Editing a Nanobody Against a Bacterial Protein

The target is a bacterial putative Se/S carrier protein-like domain-containing protein.

Target sequence: MNAQQYCVFLFPSVSYVLKAEKILKDRKIDHKLIPVPRQISADCGVCLRIAVDQQEIVVGMLQGTADWESMVLL

Starting nanobody, numbered sequentially: QVQLQESGGGLVQAGGSLRLSCAASGRTYGIYSMGWYRQAPGKEREFVATIIDGIPTSYADSVKGRFTISRDNAKNTVYLQMNSLKPEDTAVYYCAALGPTDDGLLIFRPSDFYWGQGTQVTVSS

Predicted starting complex, target first:
Amino acid sequence: MNAQQYCVFLFPSVSYVLKAEKILKDRKIDHKLIPVPRQISADCGVCLRIAVDQQEIVVGMLQGTADWESMVLL
Amino acid sequence: QVQLQESGGGLVQAGGSLRLSCAASGRTYGIYSMGWYRQAPGKEREFVATIIDGIPTSYADSVKGRFTISRDNAKNTVYLQMNSLKPEDTAVYYCAALGPTDDGLLIFRPSDFYWGQGTQVTVSS
Repeated sequence: MNAQQYCVFLFPSVSYVLKAEKILKDRKIDHKLIPVPRQISADCGVCLRIAVDQQEIVVGMLQGTADWESMVLL
Repeated sequence: QVQLQESGGGLVQAGGSLRLSCAASGRTYGIYSMGWYRQAPGKEREFVATIIDGIPTSYADSVKGRFTISRDNAKNTVYLQMNSLKPEDTAVYYCAALGPTDDGLLIFRPSDFYWGQGTQVTVSS
């Protein structure tokens, strides 16, 4: 498993996703907004993707501000 | 239901070394990742290092080459070896853990994330 691993954060709504993205941009954390992968949900939606080694720092940044519902390892 | 207990903090001269320990207890089976964070007075908490099964260890740029994270699974303990310490490393160091999970479970909620109480590291110039 030498390829870059990612995780995605799922949120209650698009407004939470956008709030979280602003937090990460302000702190210069590499991220990407992507459609929710089909293997996770058939619903149309947007989630926040980051490198898996950034997961703990991102959780700390989002705590109490842009509450995430779940984090899924890809 | 995971408890994390840090130890090994203290006062050290610049250029010195310290080794922090974080012992996990409670429902420790299936802990996915463990890591270290730090918070200096007046600053936001920042990432230091993380260890995740099957993935190379990861470090913040500010500590690469000086700090090493390691794990002793028999003791459910993670270590942070800190060498060449600088006054800028002064902070409360927190251990963090994600999990536990069932086998094959790759979905985590905020309640699966745990913090220790922190240990003070002070580096004098």

Every structure and binding outcome here comes from computation rather than experiment.

Problem. What is your verdict on changing the binder's Ser33 to Asn, Leu106 to Pro and Ile107 to Val: a help, a hindrance, or neither?

Solution. A predicted hindrance, so the starting design remains the parent, our best design so far. In the parent, Ser33 in CDR1 hydrogen-bonds to target Gln55 and Glu56. In CDR3, Leu106 pairs backbones with target Leu73, and Ile107 rests against target Val72. The variant cannot be placed reliably, so we cannot tell which contact suffers.

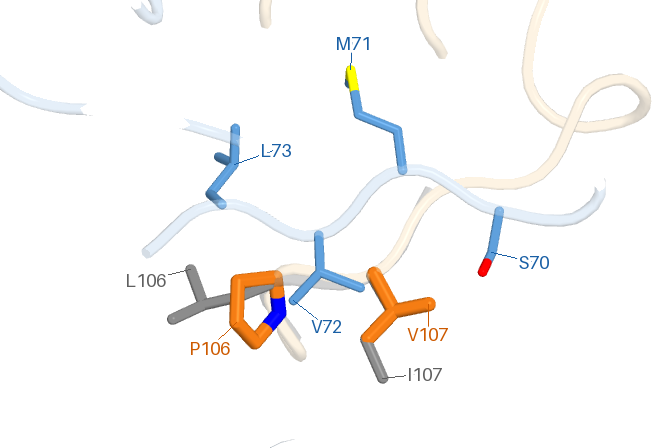
Leu106 to Pro and Ile107 to Val beside target Ser70 through Leu73, with old side chains gray, new ones orange and target residues blue. Here and below, any dashes link polar atoms that lie close in one sampled model; the text follows the consensus of the predictions, so the two can differ.

Problem. May I ask whether Thr50 to Tyr, Leu106 to Val and Pro110 to Tyr are bad news for binding?

Solution. Yes, the prediction is worse, and the parent stays. Its Thr50 in CDR2 grazes target Asp53 and Glu56, while Pro110 in CDR3 lies against target Trp68. Two bulky tyrosines might crowd these sites, but the variant yields no dependable structure to check.

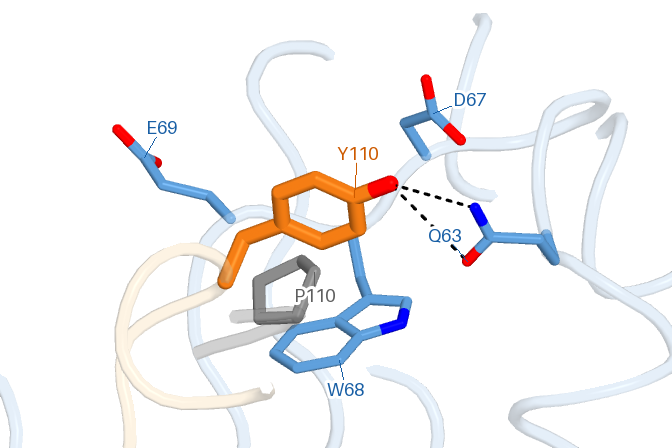
Pro110 to Tyr near target Gln63, Asp67, Trp68 and Glu69.

Problem. Assume Ile52 to Phe and Ile107 to His are introduced. Is binding predicted to drop?

Solution. No, it is predicted to stay about level, and neither edit is kept. In CDR2, Ile52 only brushes target Val52 and Gln55, whereas the larger Phe52 packs against target Asp53 and Gln55. His107 retains target Val72 and hydrogen-bonds to target Ser70. However, binder Ser58 loses its hydrogen bond to target Asp53, perhaps cancelling the gains.

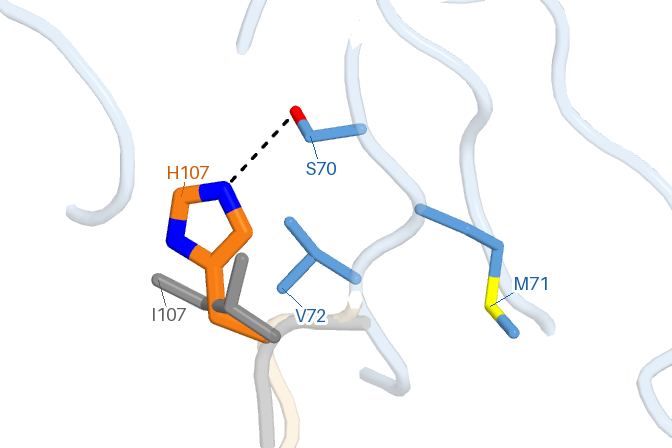
Ile107 to His beside target Ser70, Met71 and Val72.

Problem. Is it correct to say that the variant with Ala96 to Asp and Pro110 to Gly outperforms the parent?

Solution. No; it is predicted to underperform, and its placement is uncertain. Ala96 in CDR3 lies just within reach of target Glu56, which could repel an aspartate. Glycine removes the ring that meets target Trp68 and may slacken the loop.

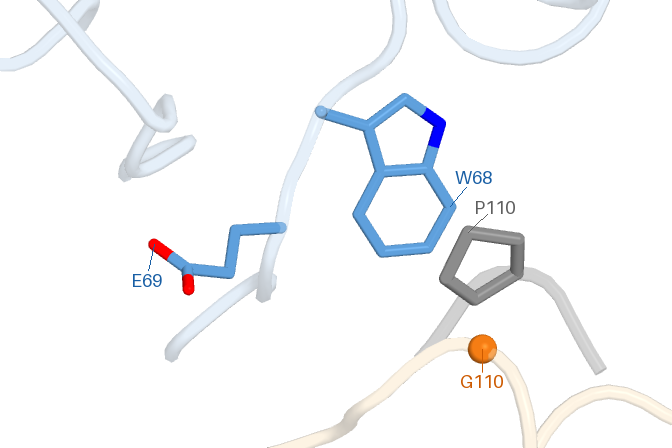
Pro110 to Gly beside target Trp68 and Glu69.

Problem. Does the variant with Asp53 to Asn and Phe113 to Met hold the target more tightly?

Solution. Seemingly yes: its predicted grip is far better, and it becomes the parent. Binder position 53 in CDR2 makes no lasting contact before or after. In CDR3, Phe113 touches target Glu56 and Val59, while Met113 keeps only Val59.

The binder also shifts, and its framework residues Tyr37, Arg45 and Phe47 gain packing against target Gly60, Gln63 and Glu56, respectively. Tyr37 leaves target Ile57, and the hydrogen bonds from Ser33 to target Glu56 and Ser58 to target Asp53 disappear. Flexible methionine may let the framework settle against the target's helix, although neither edit is tested alone.

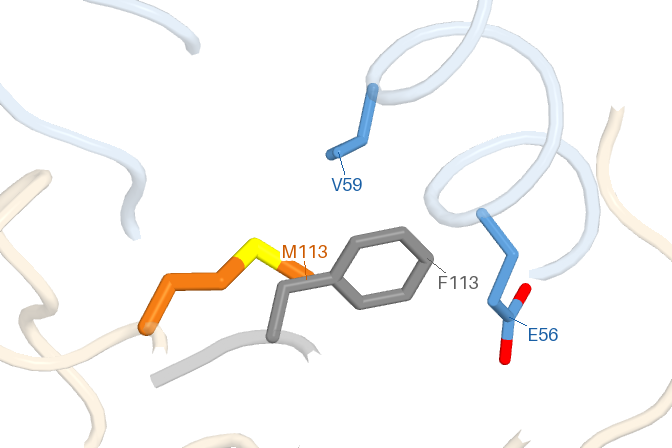
Phe113 to Met beside target Glu56 and Val59.

Problem. Are Leu106 to Phe and Phe108 to Ile a help, a hindrance, or neither?

Solution. A large predicted hindrance, with no convincing complex. The parent's Leu106 and Phe108 form backbone hydrogen bonds with target Leu73 and Met71, respectively, and the Phe108 ring covers both residues. Smaller, branched isoleucine may fit this hydrophobic strand poorly, though the added bulk at 106 could also matter.

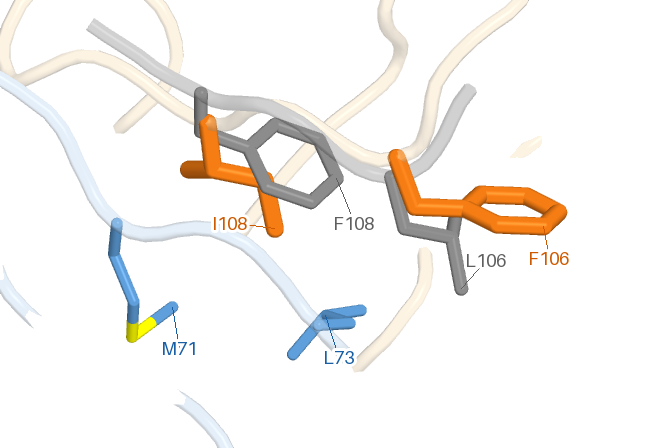
Leu106 to Phe and Phe108 to Ile beside target Met71 and Leu73.

Problem. Would Ile107 to Leu and Met113 to Leu be bad news for binding?

Solution. Yes, predicted binding is far worse. The parent's Ile107 meets target Val72, and its Met113 meets target Val59. Both replacements remain hydrophobic, which suggests that shape matters at one or both sites, but there is no trustworthy pose to confirm it.

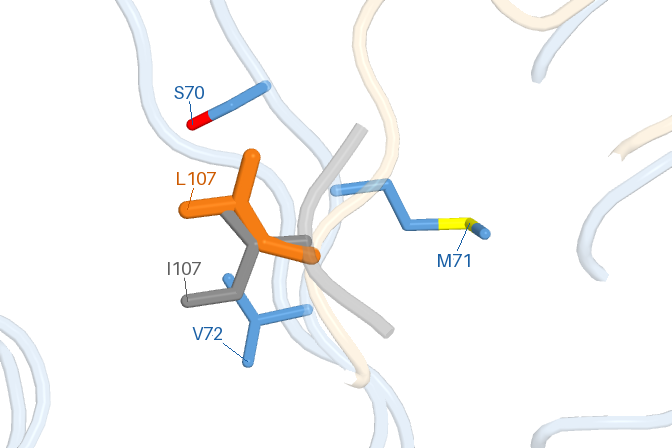
Ile107 to Leu beside target Ser70, Met71 and Val72.

Problem. Suppose Leu106 to Pro and Ile107 to Val return on this parent, with Ser33 untouched. Is binding predicted to drop?

Solution. Yes, it is predicted to drop sharply, leaving no clear binding pose. The pair is therefore unfavorable here without any CDR1 edit. Both side chains get shorter, which may weaken their packing against target Leu73 and Val72.

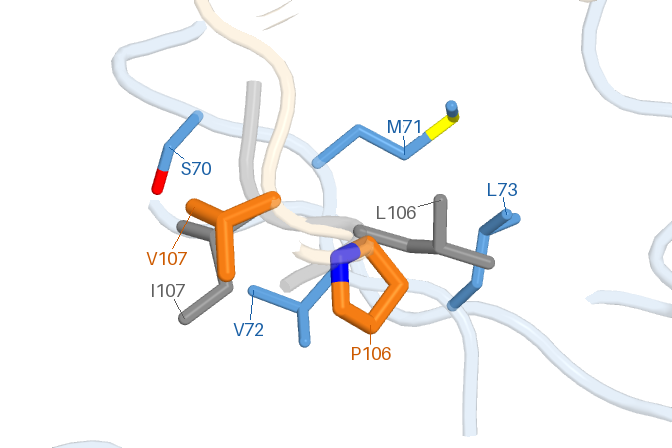
Leu106 to Pro and Ile107 to Val along target Ser70 through Leu73.

Problem. Can we say that the variant with Leu98 to Asp and Leu106 to Arg outperforms the parent?

Solution. No; it is predicted to underperform badly. These CDR3 leucines lie against target Met71 and Leu73, respectively. The variant's position is unresolved, but burying charges against such nonpolar side chains is probably costly.

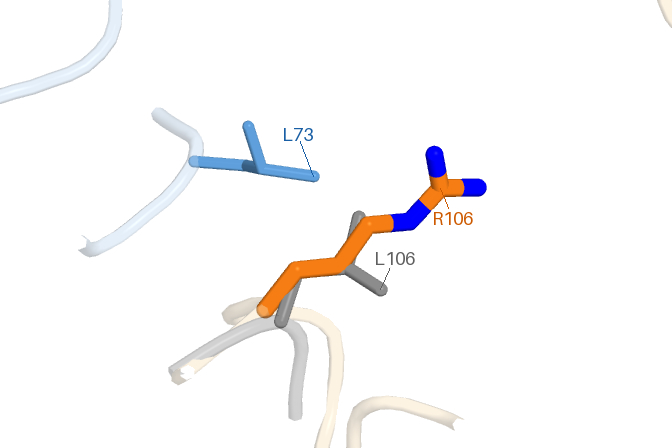
Leu106 to Arg beside target Leu73.

Problem. Do Ile55 to Val, Pro56 to Ile and Ser58 to Lys tighten the binder's hold?

Solution. Seemingly yes: predicted binding improves, and all three edits pass into the new parent. None of these CDR2 positions has a steady contact beforehand, and Val55 and Ile56 still have none. Lys58 reaches target Glu56, packing against it and forming a salt bridge. That charge pairing is the likeliest explanation, although the other edits may help shape the loop.

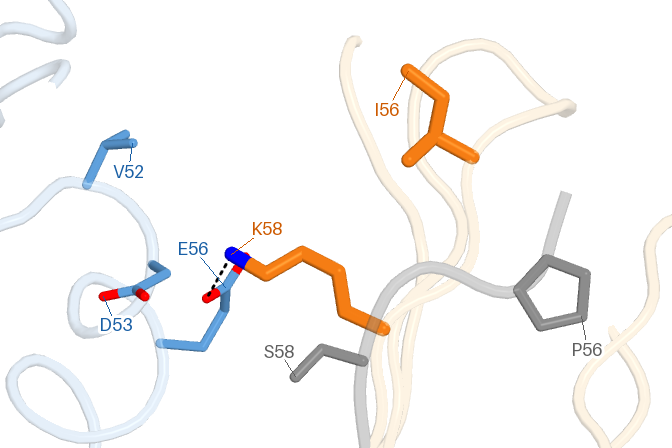
Ser58 to Lys and Pro56 to Ile near target Val52, Asp53 and Glu56.

Problem. How would you judge Leu98 to Met, Leu106 to Phe and Arg109 to His: help, hindrance, or neither?

Solution. A large predicted hindrance, although CDR3 looks intact. Met98 keeps target Met71, Phe106 keeps its bond and packing with target Leu73, and His109 meets target Ser70, whereas Arg109 only skims target Trp68 and Glu69. The cost may lie farther away, where binder Glu44, Arg45 and Met113 lose their packing against target Met61, Gln63 and Val59.

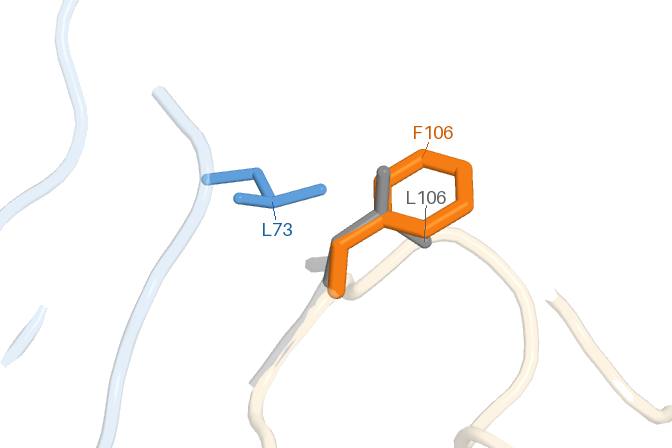
Leu106 to Phe beside target Leu73.

Problem. Are Leu106 to Val and Phe108 to Met bad news for binding?

Solution. Yes, the prediction is much worse. Both backbone bonds survive, and Met108 touches target Trp68 and Met71, but neither new side chain packs against target Leu73. Binder Tyr32 also loses Leu73, while Thr50 and Leu98 lose target Glu56 and Met71. Backbone pairing apparently needs side-chain packing around it.

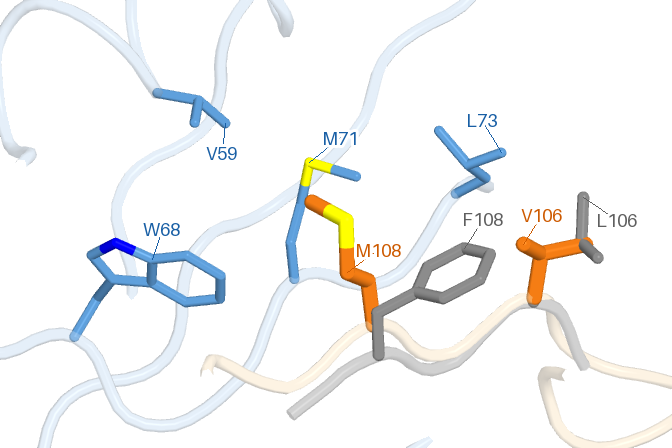
Leu106 to Val and Phe108 to Met near target Val59, Trp68, Met71 and Leu73.

Problem. Assume Tyr32 to Phe, Leu106 to Tyr and Pro110 to Val are introduced. Is binding predicted to drop?

Solution. No, it is predicted to stay roughly level, and the parent stands. Phe32 in CDR1 and Tyr106 preserve the contacts with target Leu73. Val110 keeps target Trp68 and trades packing against target Glu69 for a backbone hydrogen bond, plausibly through the amide hydrogen that proline lacks. Binder Met113 and Trp115 gain target Trp68 and Val59. The contacts do not explain why no improvement follows.

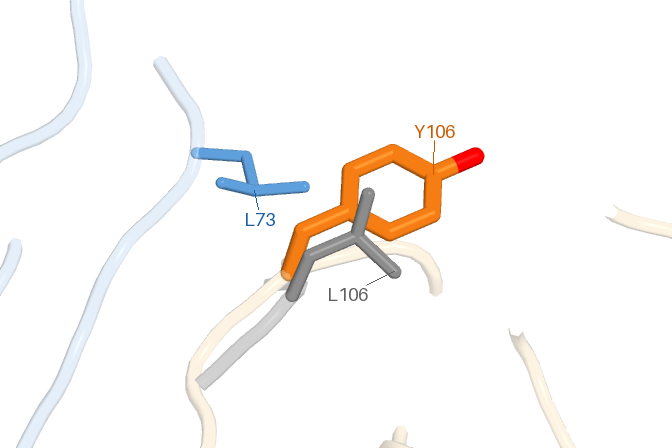
Leu106 to Tyr beside target Leu73.

Problem. Is it fair to say that the variant with Asn53 to Glu and Leu106 to Pro outperforms the parent?

Solution. No; it is predicted to underperform. Binder position 53 still has no steady partner, and Pro106 keeps both the packing and the backbone bond with target Leu73, so proline need not break that pairing. Only the packing of binder Glu44 against target Met61 is lost, leaving the cause unclear.

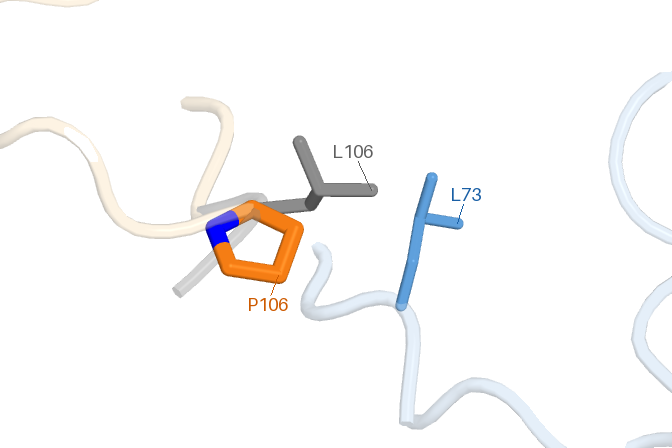
Leu106 to Pro beside target Leu73.

Problem. Does the variant with Lys58 to Ser and Pro100 to Arg hold on more tightly?

Solution. Seemingly not; its predicted grip loosens greatly, and no reliable pose emerges. Serine cannot make the salt bridge to target Glu56. Yet earlier parents dock with Ser58, so replacing Pro100 may also disturb CDR3, even though that proline has no steady target contact.

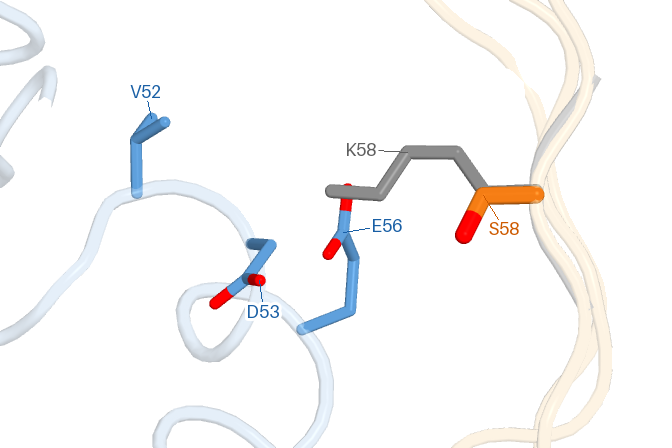
Lys58 to Ser near target Val52, Asp53 and Glu56, with the variant laid onto the parent's pose.

Problem. What is your verdict on Leu105 to Phe, Leu106 to Glu and Phe108 to His: help, hindrance, or neither?

Solution. A large predicted hindrance, and the parent is retained. Its Leu105 only grazes target Gln39, but Leu106 and Phe108 cover target Leu73 and Met71. Polar replacements probably suit that patch poorly, though the modelled complex is too uncertain to show it.

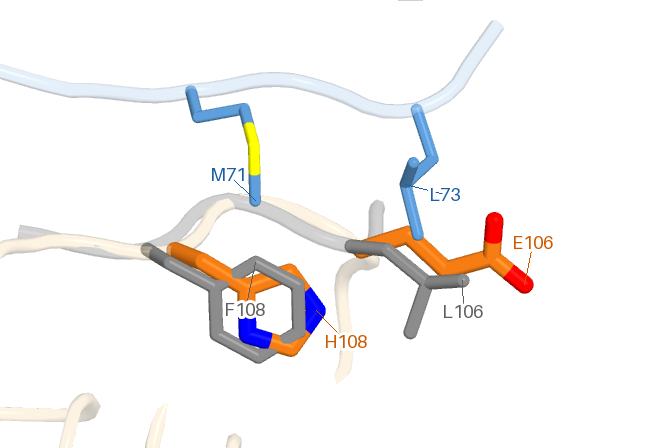
Leu106 to Glu and Phe108 to His beside target Met71 and Leu73.

The best design overall carries Asp53 to Asn, Ile55 to Val, Pro56 to Ile, Ser58 to Lys and Phe113 to Met. It is predicted to bind far better than the start, with a confidently modelled interface.

Final sequence: QVQLQESGGGLVQAGGSLRLSCAASGRTYGIYSMGWYRQAPGKEREFVATIINGVITKYADSVKGRFTISRDNAKNTVYLQMNSLKPEDTAVYYCAALGPTDDGLLIFRPSDMYWGQGTQVTVSS

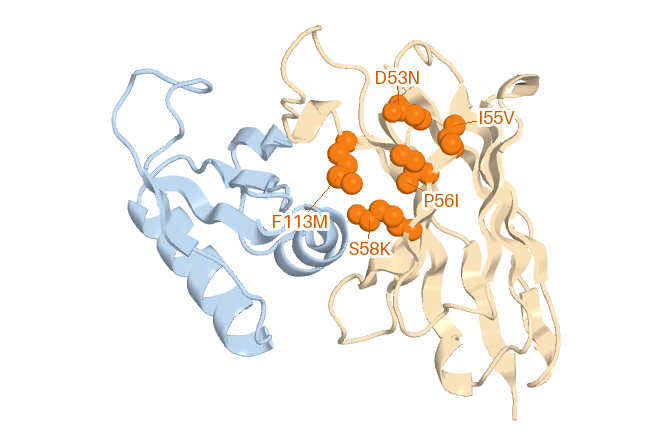
The final complex, with the target pale blue, the binder pale orange and side chains that differ from the start as orange spheres.

What, then, does this target want? Along its Met71 to Leu73 strand, the predictions favor backbone pairing through binder positions 106 and 108, surrounded by hydrophobic packing from Tyr32, Leu98, Leu106, Ile107 and Phe108. Beside target Trp68, they favor a compact nonpolar residue at 110, either proline or valine.

On the helical face, they favor Met113 against target Val59, with framework packing from Tyr37, Arg45, Phe47 and Trp115 along target Glu56 through Gln63. They also favor complementary charges, with binder Lys58 facing target Glu56 and binder Glu44 facing target Arg27.

They disfavor variants that put charges against the hydrophobic strand, shorten Leu106 to proline or valine, or replace Phe108. Since the edits come in groups, each of these single-position preferences remains an inference.